The target is a bacterial carboxymuconolactone decarboxylase-like domain-containing protein.

Target sequence: MLDRKTKELLQIVVEAALRADVDQIRAHVRVALREGATPREILEALEAVIMPMGGLAFRRGVQAWAAETGFAVPESSGSSA

Starting antibody Fv, with heavy chain (HC) and light chain (LC) each numbered sequentially: VH: QVQLVQSGAEVKKPGSSVKVSCKASGGSISDSFISWVRQAPGQGLEWMGWIKASVYLTNYAQKFQGRVIITADESSNTAYMELNSLKSEDTAVYYCAKGNLYYDEDGYAVVRNVIDIWGQGTMVTVSS VL: DIVLTQTPLSLPVSLGDQASISCRSSQSFLDSSGNSPIHWYLQKPGQSPKLLIYKTSDRFSGVPDRFSGSGSGTDFTLKISRVEAEDLGVYFCSQVDEEARITFGAGTKLELK

Co-folded model of the target and the binder:
Amino acid sequence: MLDRKTKELLQIVVEAALRADVDQIRAHVRVALREGATPREILEALEAVIMPMGGLAFRRGVQAWAAETGFAVPESSGSSA
Amino acid sequence: QVQLVQSGAEVKKPGSSVKVSCKASGGSISDSFISWVRQAPGQGLEWMGWIKASVYLTNYAQKFQGRVIITADESSNTAYMELNSLKSEDTAVYYCAKGNLYYDEDGYAVVRNVIDIWGQGTMVTVSS
Amino acid sequence: DIVLTQTPLSLPVSLGDQASISCRSSQSFLDSSGNSPIHWYLQKPGQSPKLLIYKTSDRFSGVPDRFSGSGSGTDFTLKISRVEAEDLGVYFCSQVDEEARITFGAGTKLELK
Repeated sequence: MLDRKTKELLQIVVEAALRADVDQIRAHVRVALREGATPREILEALEAVIMPMGGLAFRRGVQAWAAETGFAVPESSGSSA
Repeated sequence: QVQLVQSGAEVKKPGSSVKVSCKASGGSISDSFISWVRQAPGQGLEWMGWIKASVYLTNYAQKFQGRVIITADESSNTAYMELNSLKSEDTAVYYCAKGNLYYDEDGYAVVRNVIDIWGQGTMVTVSS
Repeated sequence: DIVLTQTPLSLPVSLGDQASISCRSSQSFLDSSGNSPIHWYLQKPGQSPKLLIYKTSDRFSGVPDRFSGSGSGTDFTLKISRVEAEDLGVYFCSQVDEEARITFGAGTKLELK
């Protein structure tokens, strides 16, 4: 039996891939956090959509994740070329 | 409109602990980042940590890790900051503060945890 | 950890002067527009700090248009086009890192000559 945390991580990934409304994805991020998922675990789950669905699906999921956790994925910056 | 009202001034001995409360009215603390920021006399602002109660997240500044405990009671709409093992250099005004999220017009960028509401501050004096 | 370096630490002015305060970040954390957002607060004597500018250049509600913020990368500036008496106090820049942790600059005291 999949535990609640794993089910919510799967739901986040599926809804990001399907381009669900950001508020709907946020609701599942919230439940995943309450069930013990860490902000980094949720980000790693979302990274799974990049290869099959491309960056826009990932970006939708990251927007929901950032809104709930306050975390960000920083873009590369100036310390190296 | 959200307001943050803090507990009254405290005088403490070195080695003791203090717990400051921060009660919100006009809105819920549950979905906000509630930060604690201190200011020693004549000094600048020093962020201590935050709590987001709705998702059971806390984050502490490295300097205070292990000495500070930030909690919240959602039913009373109150956040708390406890600072342990007090020293004279912990003498400061302690603020609670509400962080907010702002989006750009495209909805992509999230301007995270911008403090837009501050409590009135609580003076904590640590002296022998 | 982010370190924010403000200059100057004290800025004596006459009323009506233009004032300029600098904030340099030790890290470049870019948003989707390629900027590291900086926020500015004013603390008047005996008061809590108040938000002036967020996201580098956006004025908070009720903030007069004589306040402007600019900058990119690691270098940011707050300008006051004509200083008024109510503008006196300590200005802090602030930045939020990738885990929503907050750093403040040391402050710049704007005071009369």

All structures and effects come from comparing computer predictions of the interface, not from measurement.

Design 1 makes the replacements HC K52R and Y56R. K52 forms a salt bridge and a backbone hydrogen bond with target E68, while Y56 rests against and hydrogen-bonds to target R34. The pair is predicted to improve binding and becomes the working design. R52 keeps only the backbone bond, and R56 puts its positive charge beside R34. The gain may arise elsewhere: despite some lost contacts, HC E74 now forms a salt bridge with R34, and HC Y103 and D106 hydrogen-bond to target A67 and Q63.

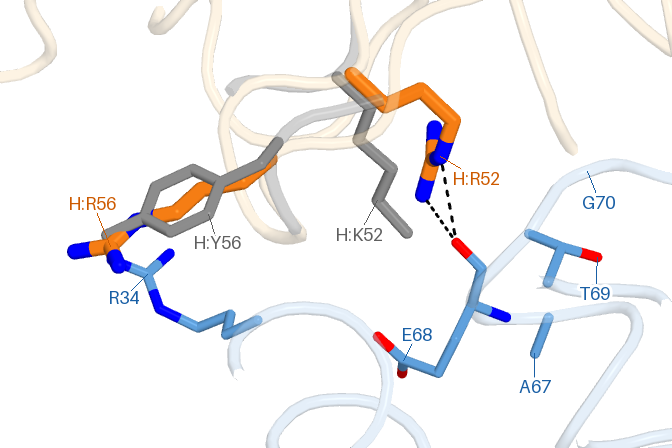
HC K52R and Y56R near target R34 and E68, with old side chains gray, new ones orange and target residues blue. Dashes in these pictures mark polar contacts in a single prediction; the text goes by what most predictions agree on, which may be fewer bonds.

Design 2 adds HC Y108F and A109P. Y108 touches target V73, and A109 has no steady partner. Binding is predicted to improve, and both replacements enter the working design. F108 spans target R59, Q63 and V73, and P109 meets target A66. Broader nonpolar contact is a likely reason, and proline may also stiffen the loop.

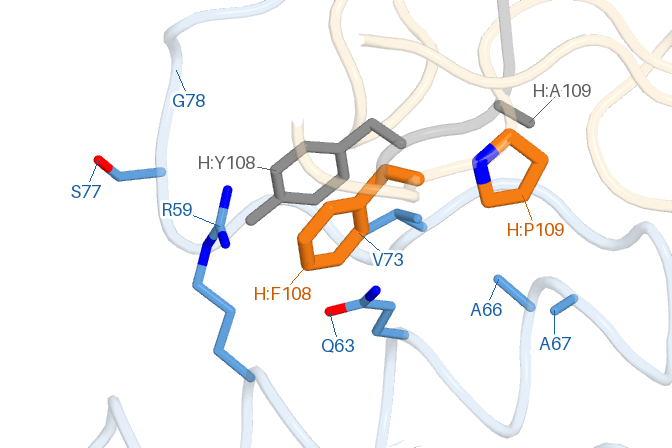
HC Y108F and A109P with target R59, Q63, A66 and V73.

Design 3 carries HC F108S and R112T. F108 covers target R59, Q63 and V73; R112 hydrogen-bonds to the backbone of target G70 and lies along F71 and A72. Together they are predicted to impair binding severely. S108 only grazes Q63, and T112 keeps the hydrogen bond but leaves F71 and A72. Both side chains are probably too short to cover these surfaces.

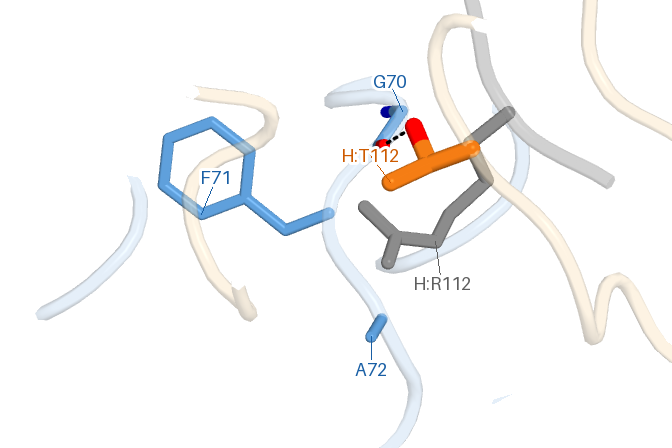
HC R112T with target G70, F71 and A72.

In design 4, HC F33W and P109R replace residues that contact target G70 and A66, respectively. These are predicted to impair binding greatly. The antibody shifts on the target: W33 still meets G70, but R109 finds no steady partner and HC F108 loses target Q63 and V73. Either larger side chain could be displacing the fit.

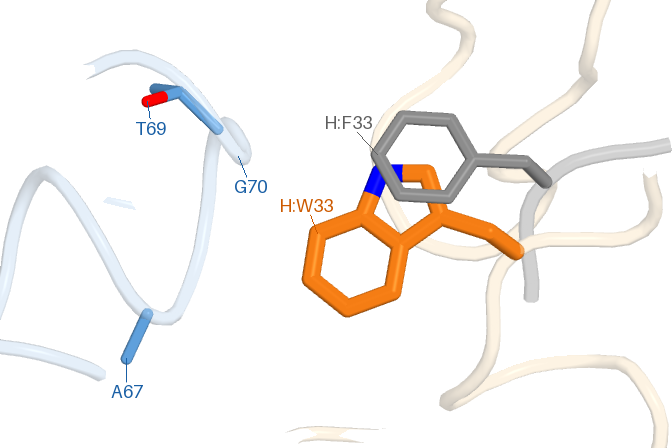
HC F33W with target A67, T69 and G70.

Design 5 combines HC R52K and V55T. R52 hydrogen-bonds to the backbone of target E68, and V55 sits against target R30 and L33. The combination is predicted to improve binding and becomes the working design. K52, though near positively charged target R26, regains the E68 salt bridge and bonds to the backbones of A67 and E68. T55 keeps valine's contacts, and HC F33 regains target T69. The added polar bonds may help, as may a more polar side chain beside R30.

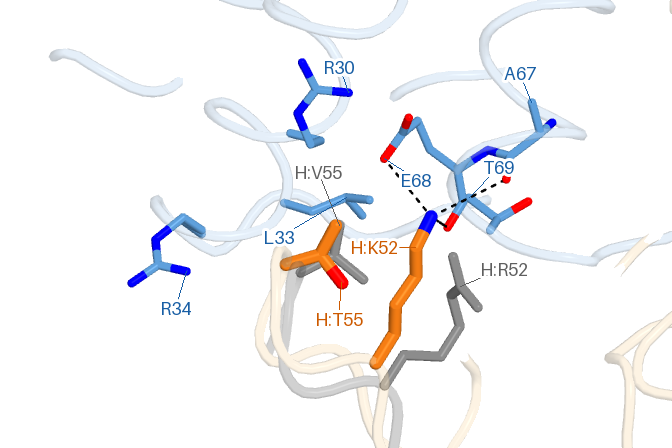
HC R52K and V55T with target R30, L33, A67 and E68.

Design 6 introduces HC K52R and R112Y. K52 bonds to target A67 and E68, while R112 bonds to target G70 and touches F71 and A72. Binding is predicted to be strongly impaired. Y112 contacts all three residues but makes no hydrogen bond, R52 loses the salt bridge, and HC D106 loses its bond to target Q63. An aromatic ring may be a poor substitute for arginine's hydrogen-bonding tip.

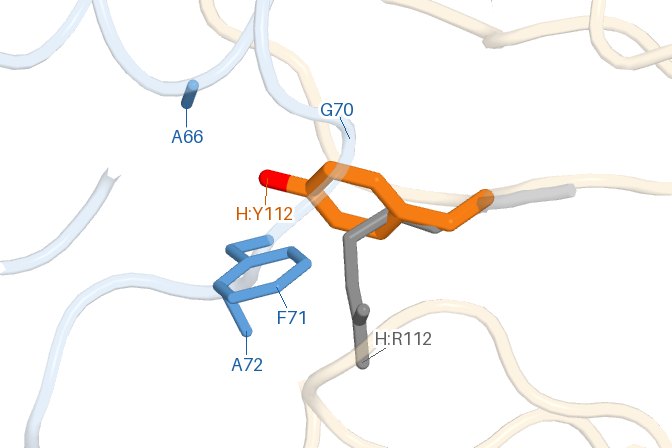
HC R112Y with target G70, F71 and A72.

Design 7 pairs HC S28T, at a position without steady target contact, with HC K52R, at the residue bonded to target A67 and E68. Predicted binding is essentially unchanged, so the working design stays. T28 also lacks a partner, and R52 keeps both backbone bonds without the salt bridge. That bridge thus appears dispensable, which points toward R112Y as the main problem in design 6.

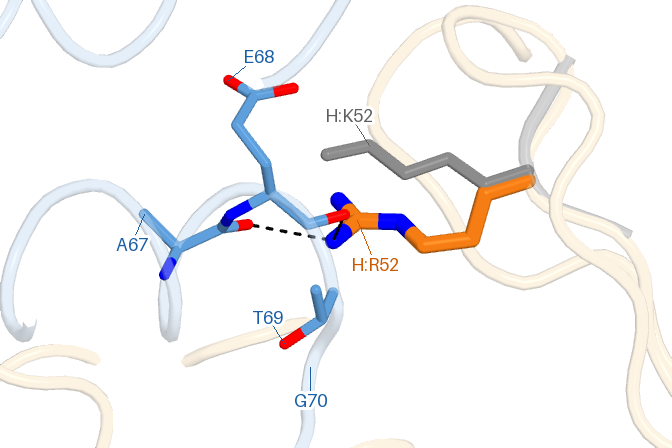
HC K52R with target A67, E68, T69 and G70.

The replacements in design 8 are HC T55V and R112L. T55 touches target R30 and L33, and R112 engages target G70 through A72. They are predicted to impair binding sharply. V55 keeps the same neighbors, but L112 loses the G70 hydrogen bond and F71, and HC D106 releases target R59 and Q63. Leucine cannot donate a side-chain hydrogen bond, which plausibly contributes, although the reversal at position 55 may share the cost.

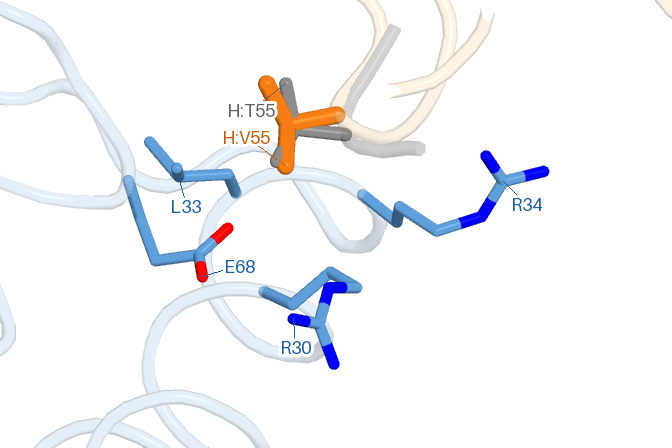
HC T55V with target R30, L33 and R34.

Design 9 makes HC D106T and F108V. In the working design, D106 forms a salt bridge with target R59 and a backbone hydrogen bond to Q63, while F108 covers target R59, V62, Q63 and V73. The pair is predicted to impair binding. T106 merely brushes Q63, and V108 has no steady contact. Losing both the negative charge and the ring probably loosens the hold on this helix.

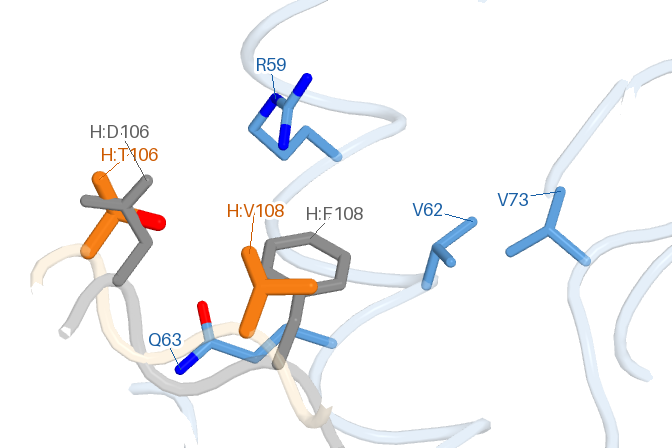
HC D106T and F108V with target R59, V62, Q63 and V73.

Design 10 brings in HC L57I and LC E98P. L57 lies against target P39 and T69, and E98 shares a backbone-to-backbone hydrogen bond with target A72. Here the replacements are predicted to impair binding. P98 retains that bond, while I57 trades its two partners for target L33. Isoleucine branches closer to the backbone and may fit less well, though proline's effect cannot be separated.

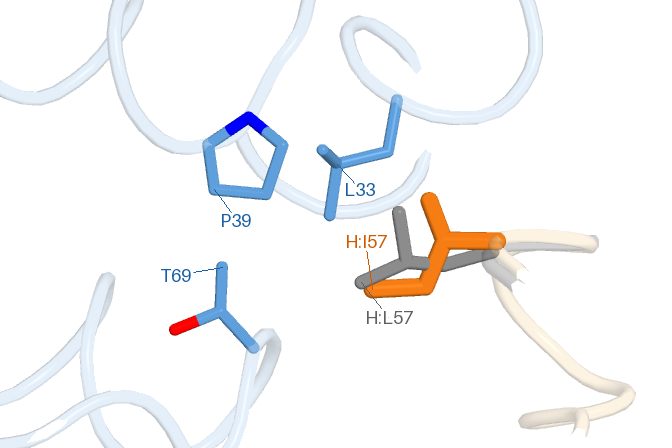
HC L57I with target L33, P39 and T69.

Design 11 tests HC F108Y with LC E98F. F108 touches target R59, V62, Q63 and V73, and E98 bonds to the target A72 backbone. Binding is predicted to be impaired. F98 keeps the bond and adds contact with target A72 through P74, but Y108 loses V73, and the salt bridge from HC D106 to target R59 disappears. These losses may outweigh the added surface.

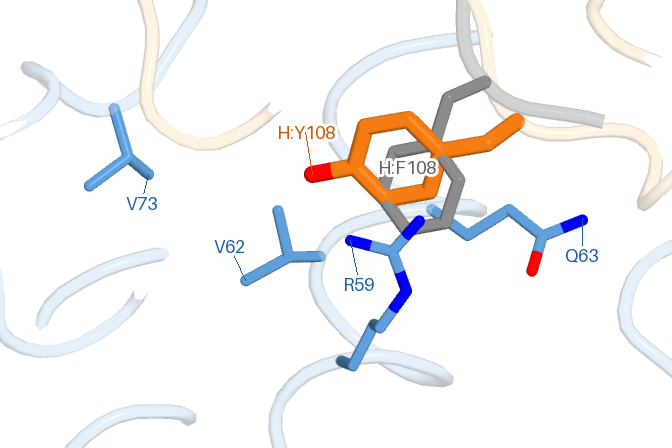
HC F108Y with target R59, V62, Q63 and V73.

Design 12 applies HC K52R and R56Y. K52 bonds to target A67 and E68, and R56 sits near the like charge of target R34. The prediction shows no appreciable change in binding, and neither replacement is kept. R52 preserves the backbone bonds, and Y56 leans on R34. Removing the apparent repulsion brings no net benefit, suggesting that it costs little.

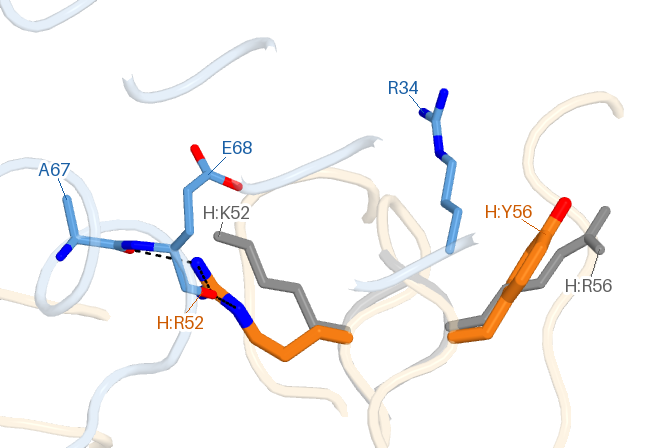
HC K52R and R56Y with target R34, A67 and E68.

In design 13, HC T55W and F108N alter the residue touching target R30 and L33 and the one covering target R59, V62, Q63 and V73. The two are predicted to impair binding drastically. No reliable binding arrangement emerges, so new contacts cannot be assigned. Tryptophan may crowd its site, and asparagine may be too small and polar for the other.

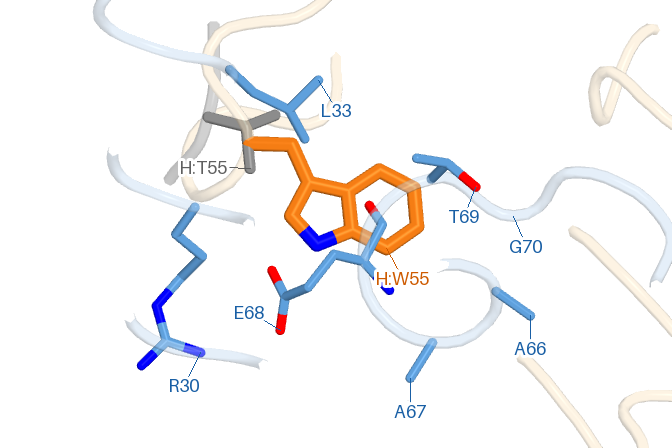
HC T55W laid onto the working design's pose, with target R30, L33 and A66 through G70.

Design 14 combines HC K52R and R56W, changing the partner of target A67 and E68 and the neighbor of target R34. Predicted binding stays about level, and the working design is retained. R52 keeps only the A67 bond, while W56 rests against R34. Position 56 appears to accept several large side chains.

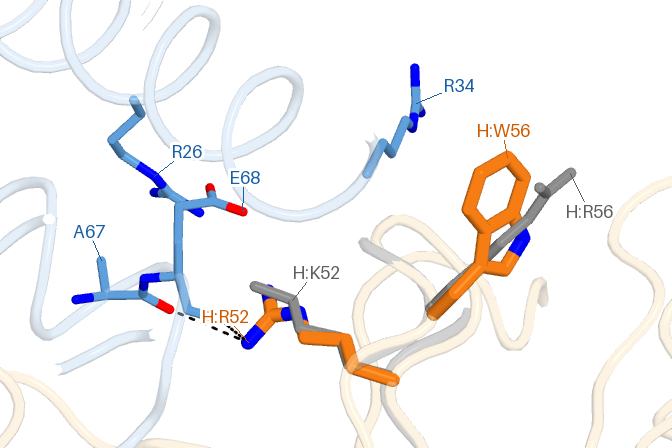
HC K52R and R56W with target R26, R34, A67 and E68.

Design 15 carries HC Y103R and F108Y. Y103 contacts target A67, and F108 spans target R59, V62, Q63 and V73. This pair is predicted to impair binding heavily. R103 gives up A67 and approaches target R26, where like charges may repel. Y108 keeps only Q63 and V73, and HC D106 again loses its salt bridge to R59, hinting that the added hydroxyl disturbs this patch.

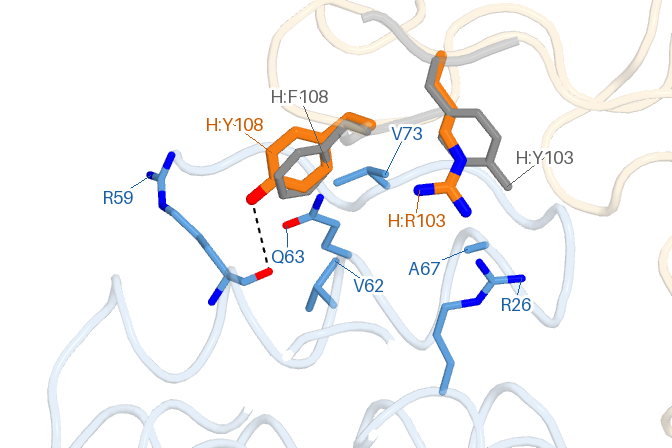
HC Y103R and F108Y with target R26, R59, V62, Q63, A67 and V73.

The best design overall is design 5, which carries HC V55T, Y56R, Y108F and A109P. It is predicted to improve binding greatly over the start, and its modelled interface is confident.

Final sequence: VH: QVQLVQSGAEVKKPGSSVKVSCKASGGSISDSFISWVRQAPGQGLEWMGWIKASTRLTNYAQKFQGRVIITADESSNTAYMELNSLKSEDTAVYYCAKGNLYYDEDGFPVVRNVIDIWGQGTMVTVSS VL: DIVLTQTPLSLPVSLGDQASISCRSSQSFLDSSGNSPIHWYLQKPGQSPKLLIYKTSDRFSGVPDRFSGSGSGTDFTLKISRVEAEDLGVYFCSQVDEEARITFGAGTKLELK

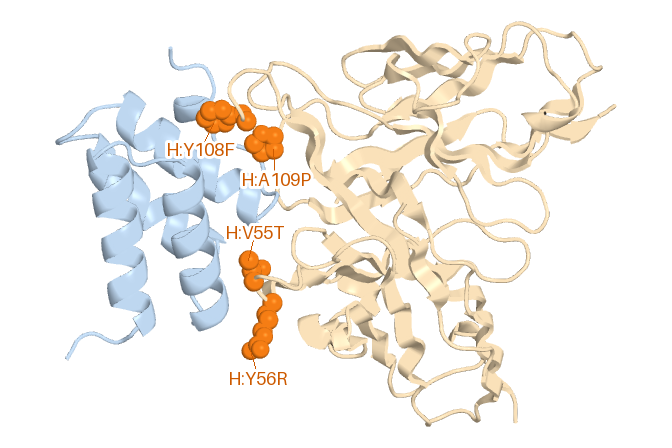
The final complex, with the target pale blue, the antibody pale orange and side chains that differ from the start as orange spheres.

Because replacements come in pairs, individual preferences remain inferences. The predictions favor a third HC binding loop that grips both the target helix from R59 to A67 and the loop after it. That means an acidic HC D106 facing target R59, a phenylalanine at HC 108 covering R59, V62, Q63 and V73, a compact HC P109 against A66, and HC Y103 on A67. At HC 112 they favor arginine, which both bonds to the target G70 backbone and reaches F71 and A72.

Around this core, the predictions favor a small HC T55 beside target R30 and L33, HC L57 against P39 and T69, and HC F33 against T69 and G70. Lysine or arginine serves at HC 52 near target A67 and E68, and arginine, tyrosine or tryptophan at HC 56 beside R34. Changes to avoid are shrinking or adding polarity at HC 108, replacing HC R112, removing the charge at HC 106, placing a positive charge at HC 103, and adding bulk at HC 33, 55 or 109. Designs replacing LC E98 also fare worse in the predictions, even with its backbone bond to target A72 intact.